Client: The target is a DUF86 domain-containing protein from Pseudomonadota.

Target sequence: MNRSDLERLRDAREYVKYAIQDAGGLSAKALAQARQPQHATLFDLVVIGETLNKVSAELKAAAPSLPWKAVTNLRNIIVHSYWLIDLEIVAAVIEKDLDPLLAELTKLIEFVERTGK

Starting minibinder: MSIKERFVEFAKSFAERQGVDSSALESGPLSGFAEVFEELFKTVDEQEVFLFLLELLLRFFEENGLSPKDQRELLDEAIAFFDEGYERAQAR

Computed backbone of the complex, before any changes:
């Protein structure tokens, strides 16, 4: 079943909110010591990347400010290169990159809703 | 059927495809996953068991069209049983 681009954007936005909630305020050291927040955060990041990867090429080309490649690369590292996961990098993504991503997704969702697509 | 009951049935089929013993799930409760994971941890890396769970959940979510809220509830329980299975495997 193919889902619409809008549904995928909305789901990804919810998972960005979950990732902020799951790891909010945790240092890399704290995240390394707390297995459930660690696993939930990694899962959230994978879902974000998986869901955004499946957005149409046409919509991605129309929204180049969103970091499509960066989110796919992070998902791929988690899925295929577990030994390369550095919780300092994960904590930095959560602290620095998720709020801007949330804002960009919100703008894109509003654009798609406004154009009736 | 409830989302959890559908997940258990889906997981039995998924596990059979992967050659994973899912007999602990035949009684029906989600808590049987702790035993499934415990057995896996005896012979499989934690990374591979985590990736097994990840693929199981992602496929179930997509095939059943679950909302993020429903996905979140199931995920939290699945991770709890993953961690419980790990603790059991470390204990013996």
């Amino acid at each position: 079943m193919n889902r619409s681009d809008l549904e995928r954007l909305r789901d990804a936005r919810e998972y960005v909110k979950y990732a902020i909630q799951d790891a909010g305020g945790l240092s890399a050291k704290a995240l390394a010591q707390a297995r459930q927040p660690q696993h939930a955060t990694l899962f959230d990041l994978v879902v974000i990347g998986e869901t955004l990867n499946k957005v149409s090429a046409e919509l991605k080309a129309a929204a180049p400010s969103l970091p499509w490649k960066a989110v796919t690369n992070l998902r791929n590292i988690i899925v295929h290169s577990y030994w390369l996961i550095d919780l300092e990098i994960v904590a930095a993504v959560i602290e620095k990159d998720l709020d801007p991503l949330l804002a960009e997704l919100t703008k894109l969702i509003e654009f798609v809703e406004r154009t009736g697509k | 059927m409830s989302i959890k009951e559908r997940f258990v049935e889906f997981a039995k089929s998924f596990a059979e495809r992967q050659g994973v013993d899912s007999s602990a799930l035949e009684s029906g409760p989600l808590s049987g996953f702790a035993e499934v994971f415990e057995e896996l941890f005896k012979t499989v890396d934690e990374q591979e068991v985590f990736l097994f769970l990840l693929e199981l959940l992602l496929r179930f979510f997509e095939e059943n069209g679950l909302s993020p809220k429903d996905q979140r509830e199931l995920l939290d329980e699945a991770i709890a049983f993953f961690d419980e299975g790990y603790e059991r495997a470390q204990a013996r």

Every structure and binding outcome here comes from computation, not experiment.

In the first variant, the binder's Arg72→His replaces a residue that lies against target Tyr18 and forms a salt bridge with target Asp22. Predicted binding: up, down or flat?

Consultant: Up, so this becomes the current lead. His72 still touches Tyr18 and now hydrogen-bonds to Asp22. A compact ring may suit this spot better than a long, flexible side chain, even though binder Asp76 now sits near the like charge of Asp22.

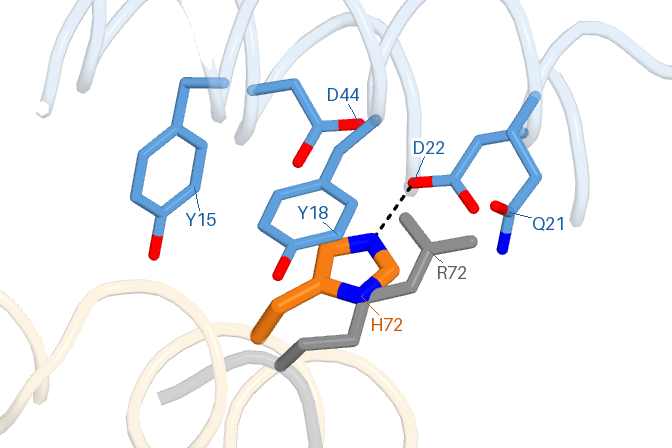
Arg72→His near target Tyr18 and Asp22, with the old side chain gray, the new one orange and target residues blue. The close-ups each come from a single predicted structure, whose polar contacts are dashed; the text goes by what most predictions agree on, which may be fewer bonds.

Client: Binder Leu54 rests on target Phe43 and Val46, Phe61 grazes target Tyr15, and Pro68 meets target Asp11, Glu14 and Tyr15. How does Leu54→Pro/Phe61→Met/Pro68→Val change predicted affinity?

Consultant: It probably lowers it sharply, and no reliable bound arrangement emerges. Proline inside the binder's third helix is my suspect, since it breaks backbone hydrogen bonding, but the three swaps aren't separated.

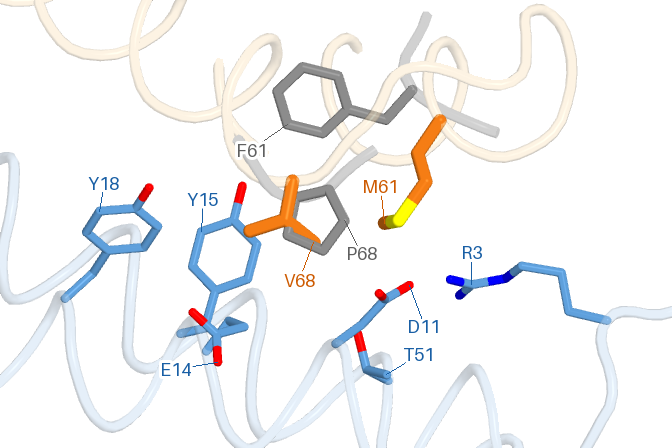
Pro68→Val and Phe61→Met, with target Arg3, Asp11, Glu14 and Tyr15.

Client: Binder Phe82 leans on target His39. Is the Phe82→Asn variant predicted to outperform the current lead?

Consultant: No, it underperforms badly, with no trustworthy placement on the target. A small polar amide presumably cannot replace the ring's broad contact with His39, and it may also weaken the binder's fold.

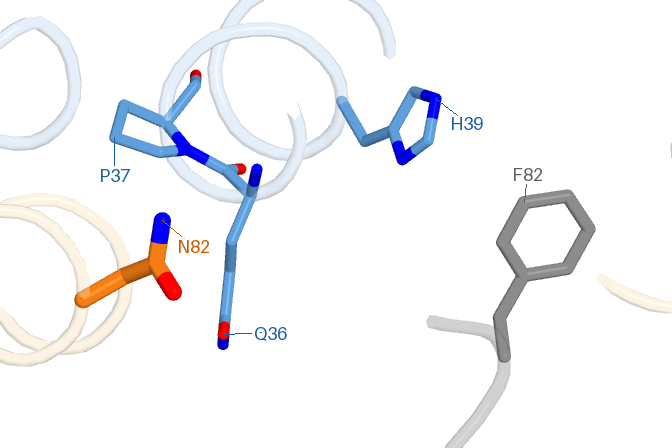
Phe82→Asn, overlaid on the earlier design's pose, with target Gln36, Pro37 and His39.

Client: Does Pro68→Lys, at the binder residue facing target Asp11, Glu14 and Tyr15, leave modelled affinity intact?

Consultant: No, it drops steeply. Lysine keeps those neighbors and adds a salt bridge to Asp11, but binder Gln71 stops packing against Tyr15. An exposed charge pair may be poor compensation for disturbing the fit around that ring.

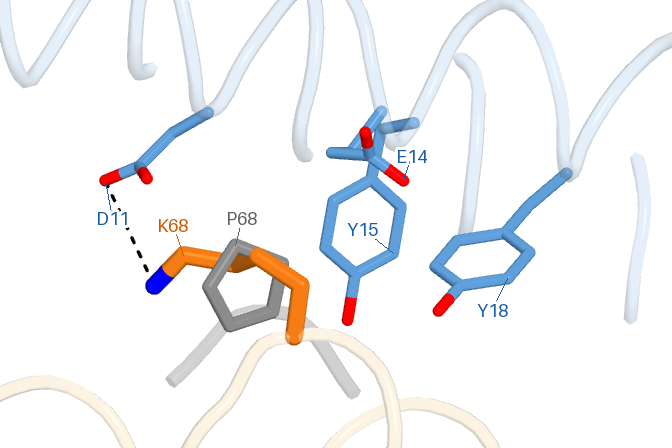
Pro68→Lys beside target Asp11, Glu14 and Tyr15.

Client: Binder Leu58 brushes target Val46 and Val47, and binder Asp76 is near target Asp22. Where should Leu58→Glu/Asp76→Phe rank against the current lead in predicted binding?

Consultant: Below it. Glu58 forms a salt bridge with target Arg75 but also crowds target Glu50, another acid. Phe76 contacts target Asp22, Gln36 and Ala40. Charge repulsion or a greasy ring among polar groups could each be responsible.

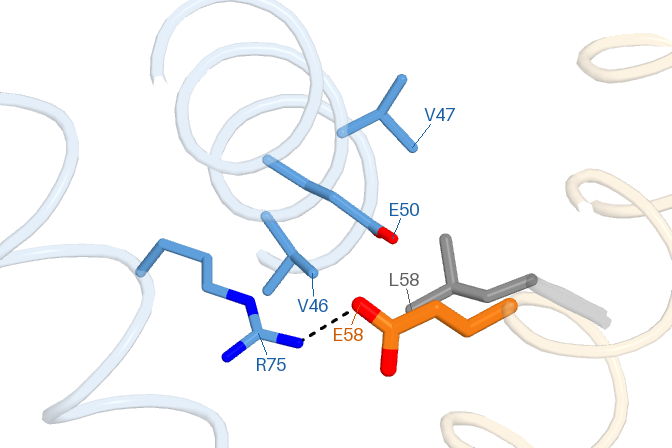
Leu58→Glu with target Val46, Val47, Glu50 and Arg75.

Client: Binder Gln47 touches target Tyr82 and Trp83, Leu51 touches target Val79, and Leu75 sits on target Phe43. Is predicted binding impaired by Gln47→Gly/Leu51→Lys/Leu75→Ala?

Consultant: Yes, it is impaired. Gly47 and Lys51 make only glancing contact, while Ala75 still reaches Phe43 with much less side chain. Thinner nonpolar coverage is a plausible cause, though this variant alone can't say which swap matters.

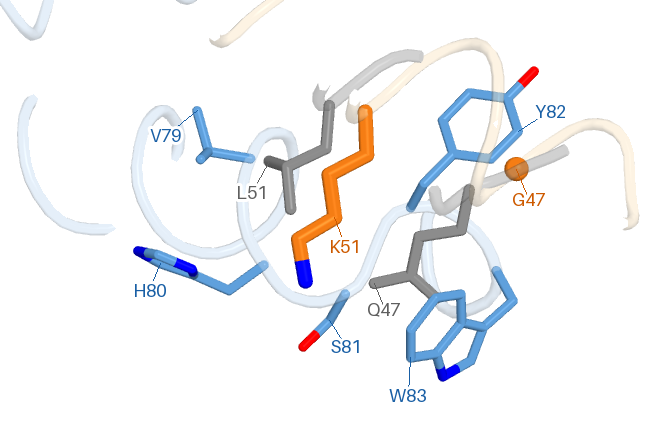
Gln47→Gly and Leu51→Lys near target Val79, His80, Tyr82 and Trp83.

Client: Leu54→Ala/Asp76→Gln/Ala80→Lys changes the binder's leucine on target Phe43 and Val46, its acid near target Asp22, and an alanine skimming target Gln36. Which way does predicted binding go?

Consultant: Up, and all three swaps enter the current lead. Gln76 hydrogen-bonds to Asp22 and Gln36, Ala54 retains only Phe43, and Lys80 remains peripheral. Binder Leu58 settles onto target Val46 and Val47, and binder His72 gains a backbone hydrogen bond with target Tyr15. Replacing repulsion with hydrogen bonds is an attractive explanation, but the credit belongs to the set.

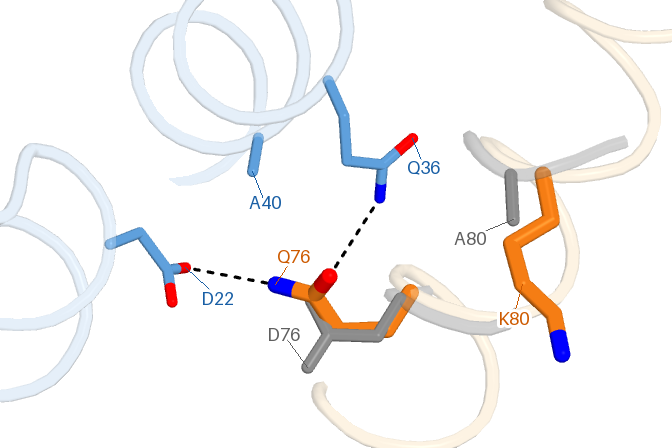
Asp76→Gln and Ala80→Lys with target Asp22, Gln36 and Ala40.

Client: Binder Gln71 hydrogen-bonds to target Tyr15, Gln76 bonds to target Asp22 and Gln36, and Tyr86 rests on target Arg35. What does Gln71→Leu/Gln76→Met/Tyr86→Arg do to computed affinity?

Consultant: It probably lowers it. Leu71 contacts Tyr15 and target Val47, and Met76 contacts target Ala40, but both glutamines' hydrogen bonds are gone. Arg86 also brings positive charge next to Arg35. The new nonpolar contacts apparently don't cover those costs.

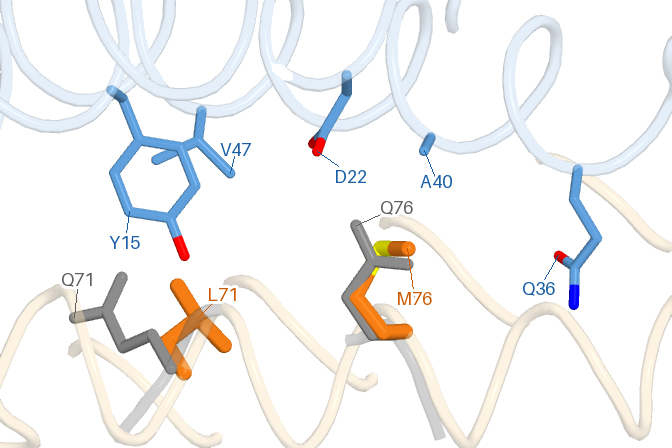
Gln76→Met and Gln71→Leu with target Tyr15, Asp22, Gln36, Ala40 and Val47.

Client: Binder Leu75 touches target Phe43, Ile79 spans target Gln36, His39, Ala40 and Phe43, and Phe82 meets His39. Is Leu75→Val/Ile79→Tyr/Phe82→Tyr expected to beat the current lead?

Consultant: No, it falls far short. Val75 and Tyr82 keep their partners, but Tyr79 loses Gln36 and Ala40. Binder Phe50 and Leu53 also leave Phe43 as binder Leu58 and Phe61 move onto it. That reshuffling suggests this patch is sensitive to side-chain shape.

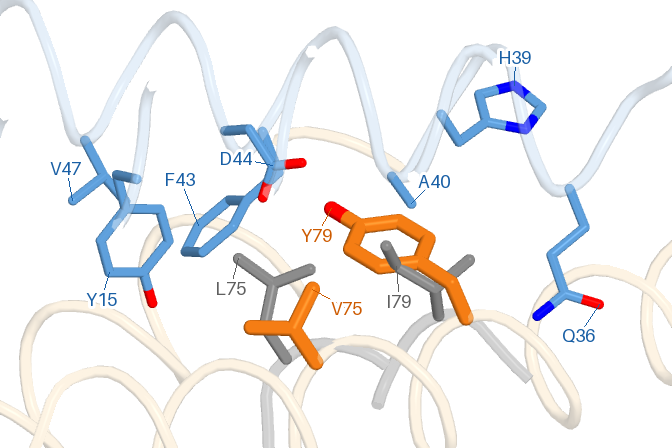
Ile79→Tyr and Leu75→Val with target Gln36, His39, Ala40 and Phe43.

Client: Does the binder's Pro68→Val on its own, opposite target Asp11, Glu14 and Tyr15, preserve predicted affinity?

Consultant: Yes, it is essentially intact, and the current lead stays. Valine keeps those contacts and adds target Tyr18, while binder His72 loses its backbone bond with Tyr15. Given the lysine result, compact nonpolar residues seem to fit here. Valine also looks less likely to have caused the earlier triple swap's collapse.

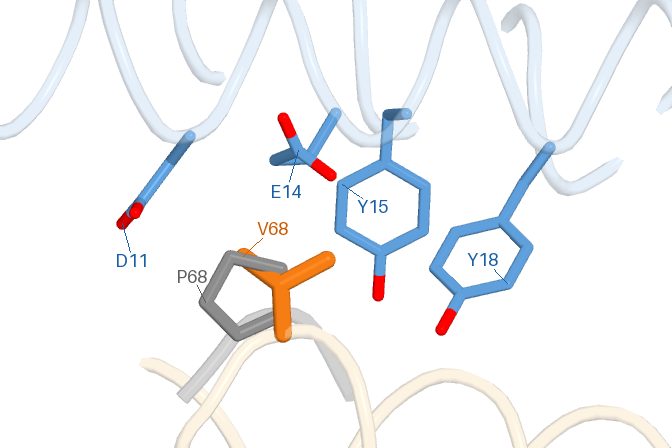
Pro68→Val with target Asp11, Glu14, Tyr15 and Tyr18.

Client: Binder Glu46 pairs with target Arg35 and hydrogen-bonds to target Tyr82, Leu53 touches target Phe43, and Gln71 bonds to target Tyr15. How does Glu46→Tyr/Leu53→Ile/Gln71→Glu rank in the predictions?

Consultant: Below the current lead. Ile53 and Glu71 preserve their predecessors' contacts, whereas Tyr46 gives up Arg35 and Tyr82 for a hydrogen bond to target His39. The lost salt bridge is the likeliest cost, although it isn't tested alone.

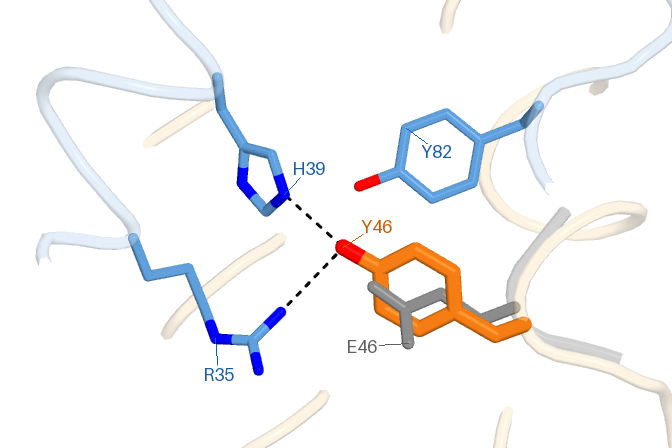
Glu46→Tyr with target Arg35, His39 and Tyr82.

Client: Binder Glu55 lightly touches target Arg75 and Val79, Glu62 pairs with target Lys54, and Leu75 lies on target Phe43. Does Glu55→Tyr/Glu62→Ala/Leu75→Tyr impair modelled binding?

Consultant: Yes, it does. Neither Tyr55 nor Ala62 holds a lasting contact. Tyr75 keeps Phe43, reaches target Val47 and hydrogen-bonds to target Asp44, but binder Phe50 and Leu53 come off Phe43. The larger ring may displace its neighbors, and losing the Lys54 salt bridge could add to the damage.

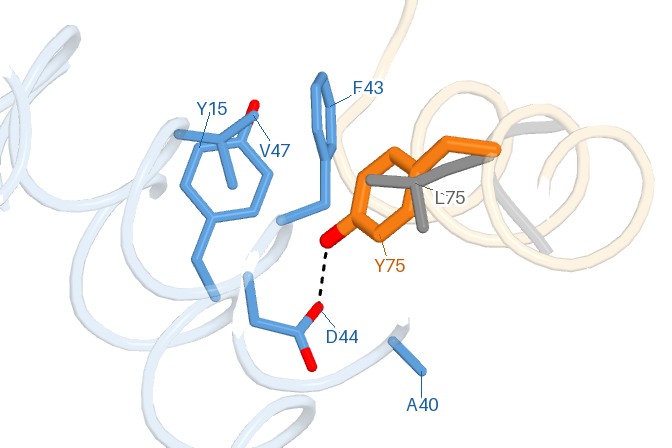
Leu75→Tyr with target Phe43, Asp44 and Val47.

Client: Binder Lys69 just reaches target Tyr18, while His72 engages target Tyr15, Tyr18 and Asp22. Is predicted binding up, down or flat after Lys69→Trp/His72→Ser?

Consultant: Down, by a lot. Trp69 gains no real grip. Ser72 retains the backbone bond and the Tyr18 contact, but loses the Asp22 hydrogen bond and the packing against Tyr15. Serine is probably too small to connect all three, though tryptophan may contribute to the drop.

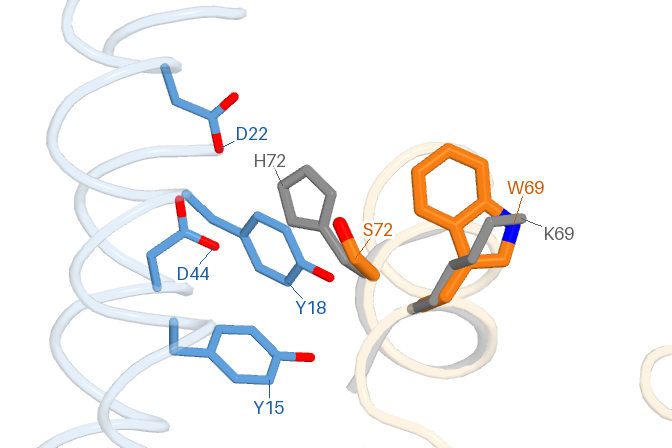
His72→Ser and Lys69→Trp with target Tyr15, Tyr18 and Asp22.

Client: His72→Arg/Gln76→Asp/Ile79→Leu replaces both binder residues bonded to target Asp22, plus the isoleucine spanning target Gln36, His39, Ala40 and Phe43. How does expected affinity change?

Consultant: It probably falls a long way. Arg72 forms salt bridges with target Asp22 and Asp44 but loses target Tyr15. Asp76 has no stable partner, and Leu79 keeps only His39 and Ala40. Extra charge pairing seems unable to replace the lost hydrogen bonds and close fit.

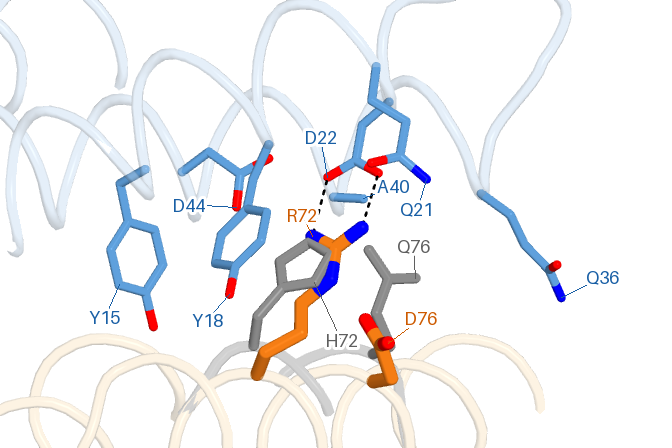
His72→Arg and Gln76→Asp with target Tyr15, Asp22, Gln36 and Asp44.

Client: Leu58→Tyr/His72→Arg/Gln76→Asn changes the same binder pair at target Asp22, along with the leucine on target Val46, Val47 and Glu50. Is it predicted to outperform the current lead?

Consultant: No, it does far worse. Tyr58 leaves the valines for target Glu50 and Lys54, and binder Glu62 loses its bridge to Lys54. Arg72 bonds to target Gln21 and Asp22 but again abandons target Tyr15. Asn76 scarcely reaches target Gln36, suggesting that glutamine's extra length matters, though any of these changes could contribute.

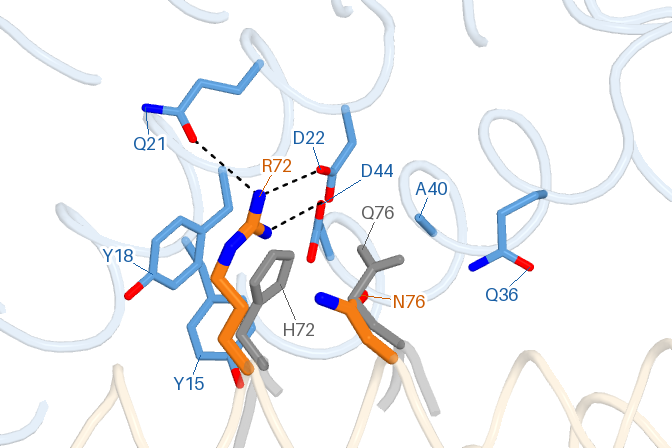
His72→Arg and Gln76→Asn with target Tyr15, Gln21, Asp22 and Gln36.

Client: In the current lead, binder Gln47 rests on target Tyr82, and Leu51 only skims target Val79 and His80. Does Gln47→Gly/Leu51→Lys leave predicted affinity intact?

Consultant: It actually increases it, so both swaps join the current lead. Neither new residue makes much contact, but binder Asp45 now meets target Trp83 and binder Phe50 reaches target His39. Removing bulk may let those neighbors settle in, while lysine suits an exposed edge. This points to Leu75→Ala as the liability when it accompanied this pair, although the background design was different then.

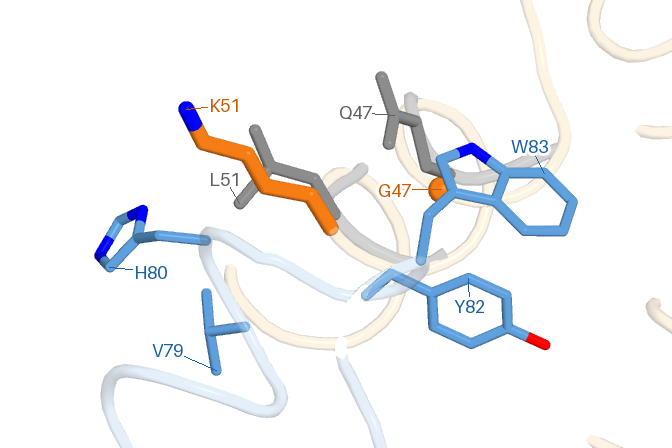
Gln47→Gly and Leu51→Lys with target Val79, His80, Tyr82 and Trp83.

Client: Binder Pro68 still faces target Asp11, Glu14 and Tyr15, and Lys69 grazes target Tyr18. Where does Pro68→Val/Lys69→Glu rank in predicted binding?

Consultant: About level with the current lead, so neither swap is kept. Both positions retain their contacts, although binder His72 again loses its backbone bond with Tyr15. The charge reversal probably matters little because position 69 hardly engages the target.

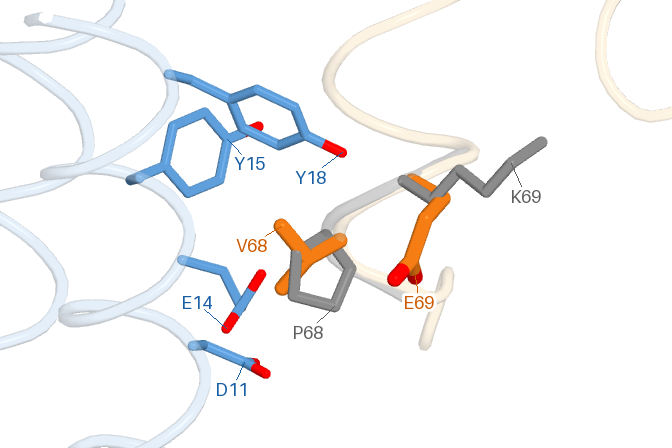
Pro68→Val and Lys69→Glu with target Asp11, Glu14, Tyr15 and Tyr18.

Client: Which design is best overall?

Consultant: The one carrying Gln47→Gly/Leu51→Lys/Leu54→Ala/Arg72→His/Asp76→Gln/Ala80→Lys. It is predicted to bind far better than the starting design, with a confidently modelled interface.

Its sequence: MSIKERFVEFAKSFAERQGVDSSALESGPLSGFAEVFEELFKTVDEGEVFKFLAELLLRFFEENGLSPKDQHELLQEAIKFFDEGYERAQAR

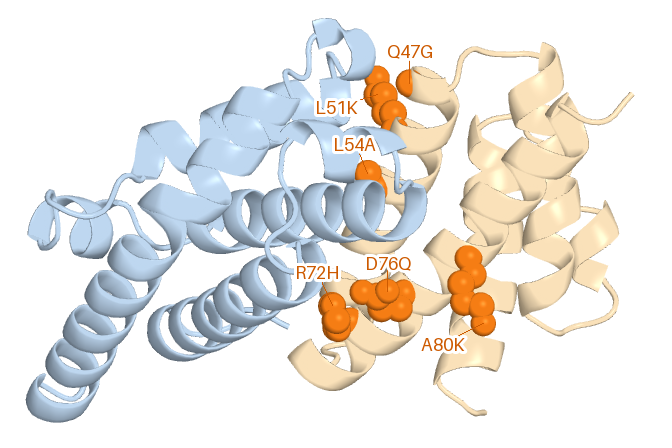
The final complex, with the target pale blue, the binder pale orange and side chains that differ from the start as orange spheres.

Client: What does this target want from a binder?

Consultant: The predictions favor a closely fitted nonpolar center, supplied by the binder's third and fourth helices. Binder Phe50, Leu53, Ala54, Leu57, Leu75 and Ile79 surround target Phe43, Leu58 covers target Val46 and Val47, and Phe82 provides a ring against target His39.

Around that center, they favor polar side chains of the right reach. Binder His72 and Gln76 bond to target Asp22, and binder Gln71 bonds to target Tyr15. Acids at binder positions 46 and 83 pair with target Arg35, and one at 62 pairs with target Lys54. Binder position 68 suits proline or valine, while the edge positions 47 and 51 do well with glycine and lysine together.

The predictions argue against lysine at binder position 68 and asparagine at 82. More tentatively, since the evidence comes from combined swaps, they discourage proline within the third helix, resizing binder Leu75 or Ile79, placing like charges together, and trading hydrogen bonds or a snug fit for extra salt bridges.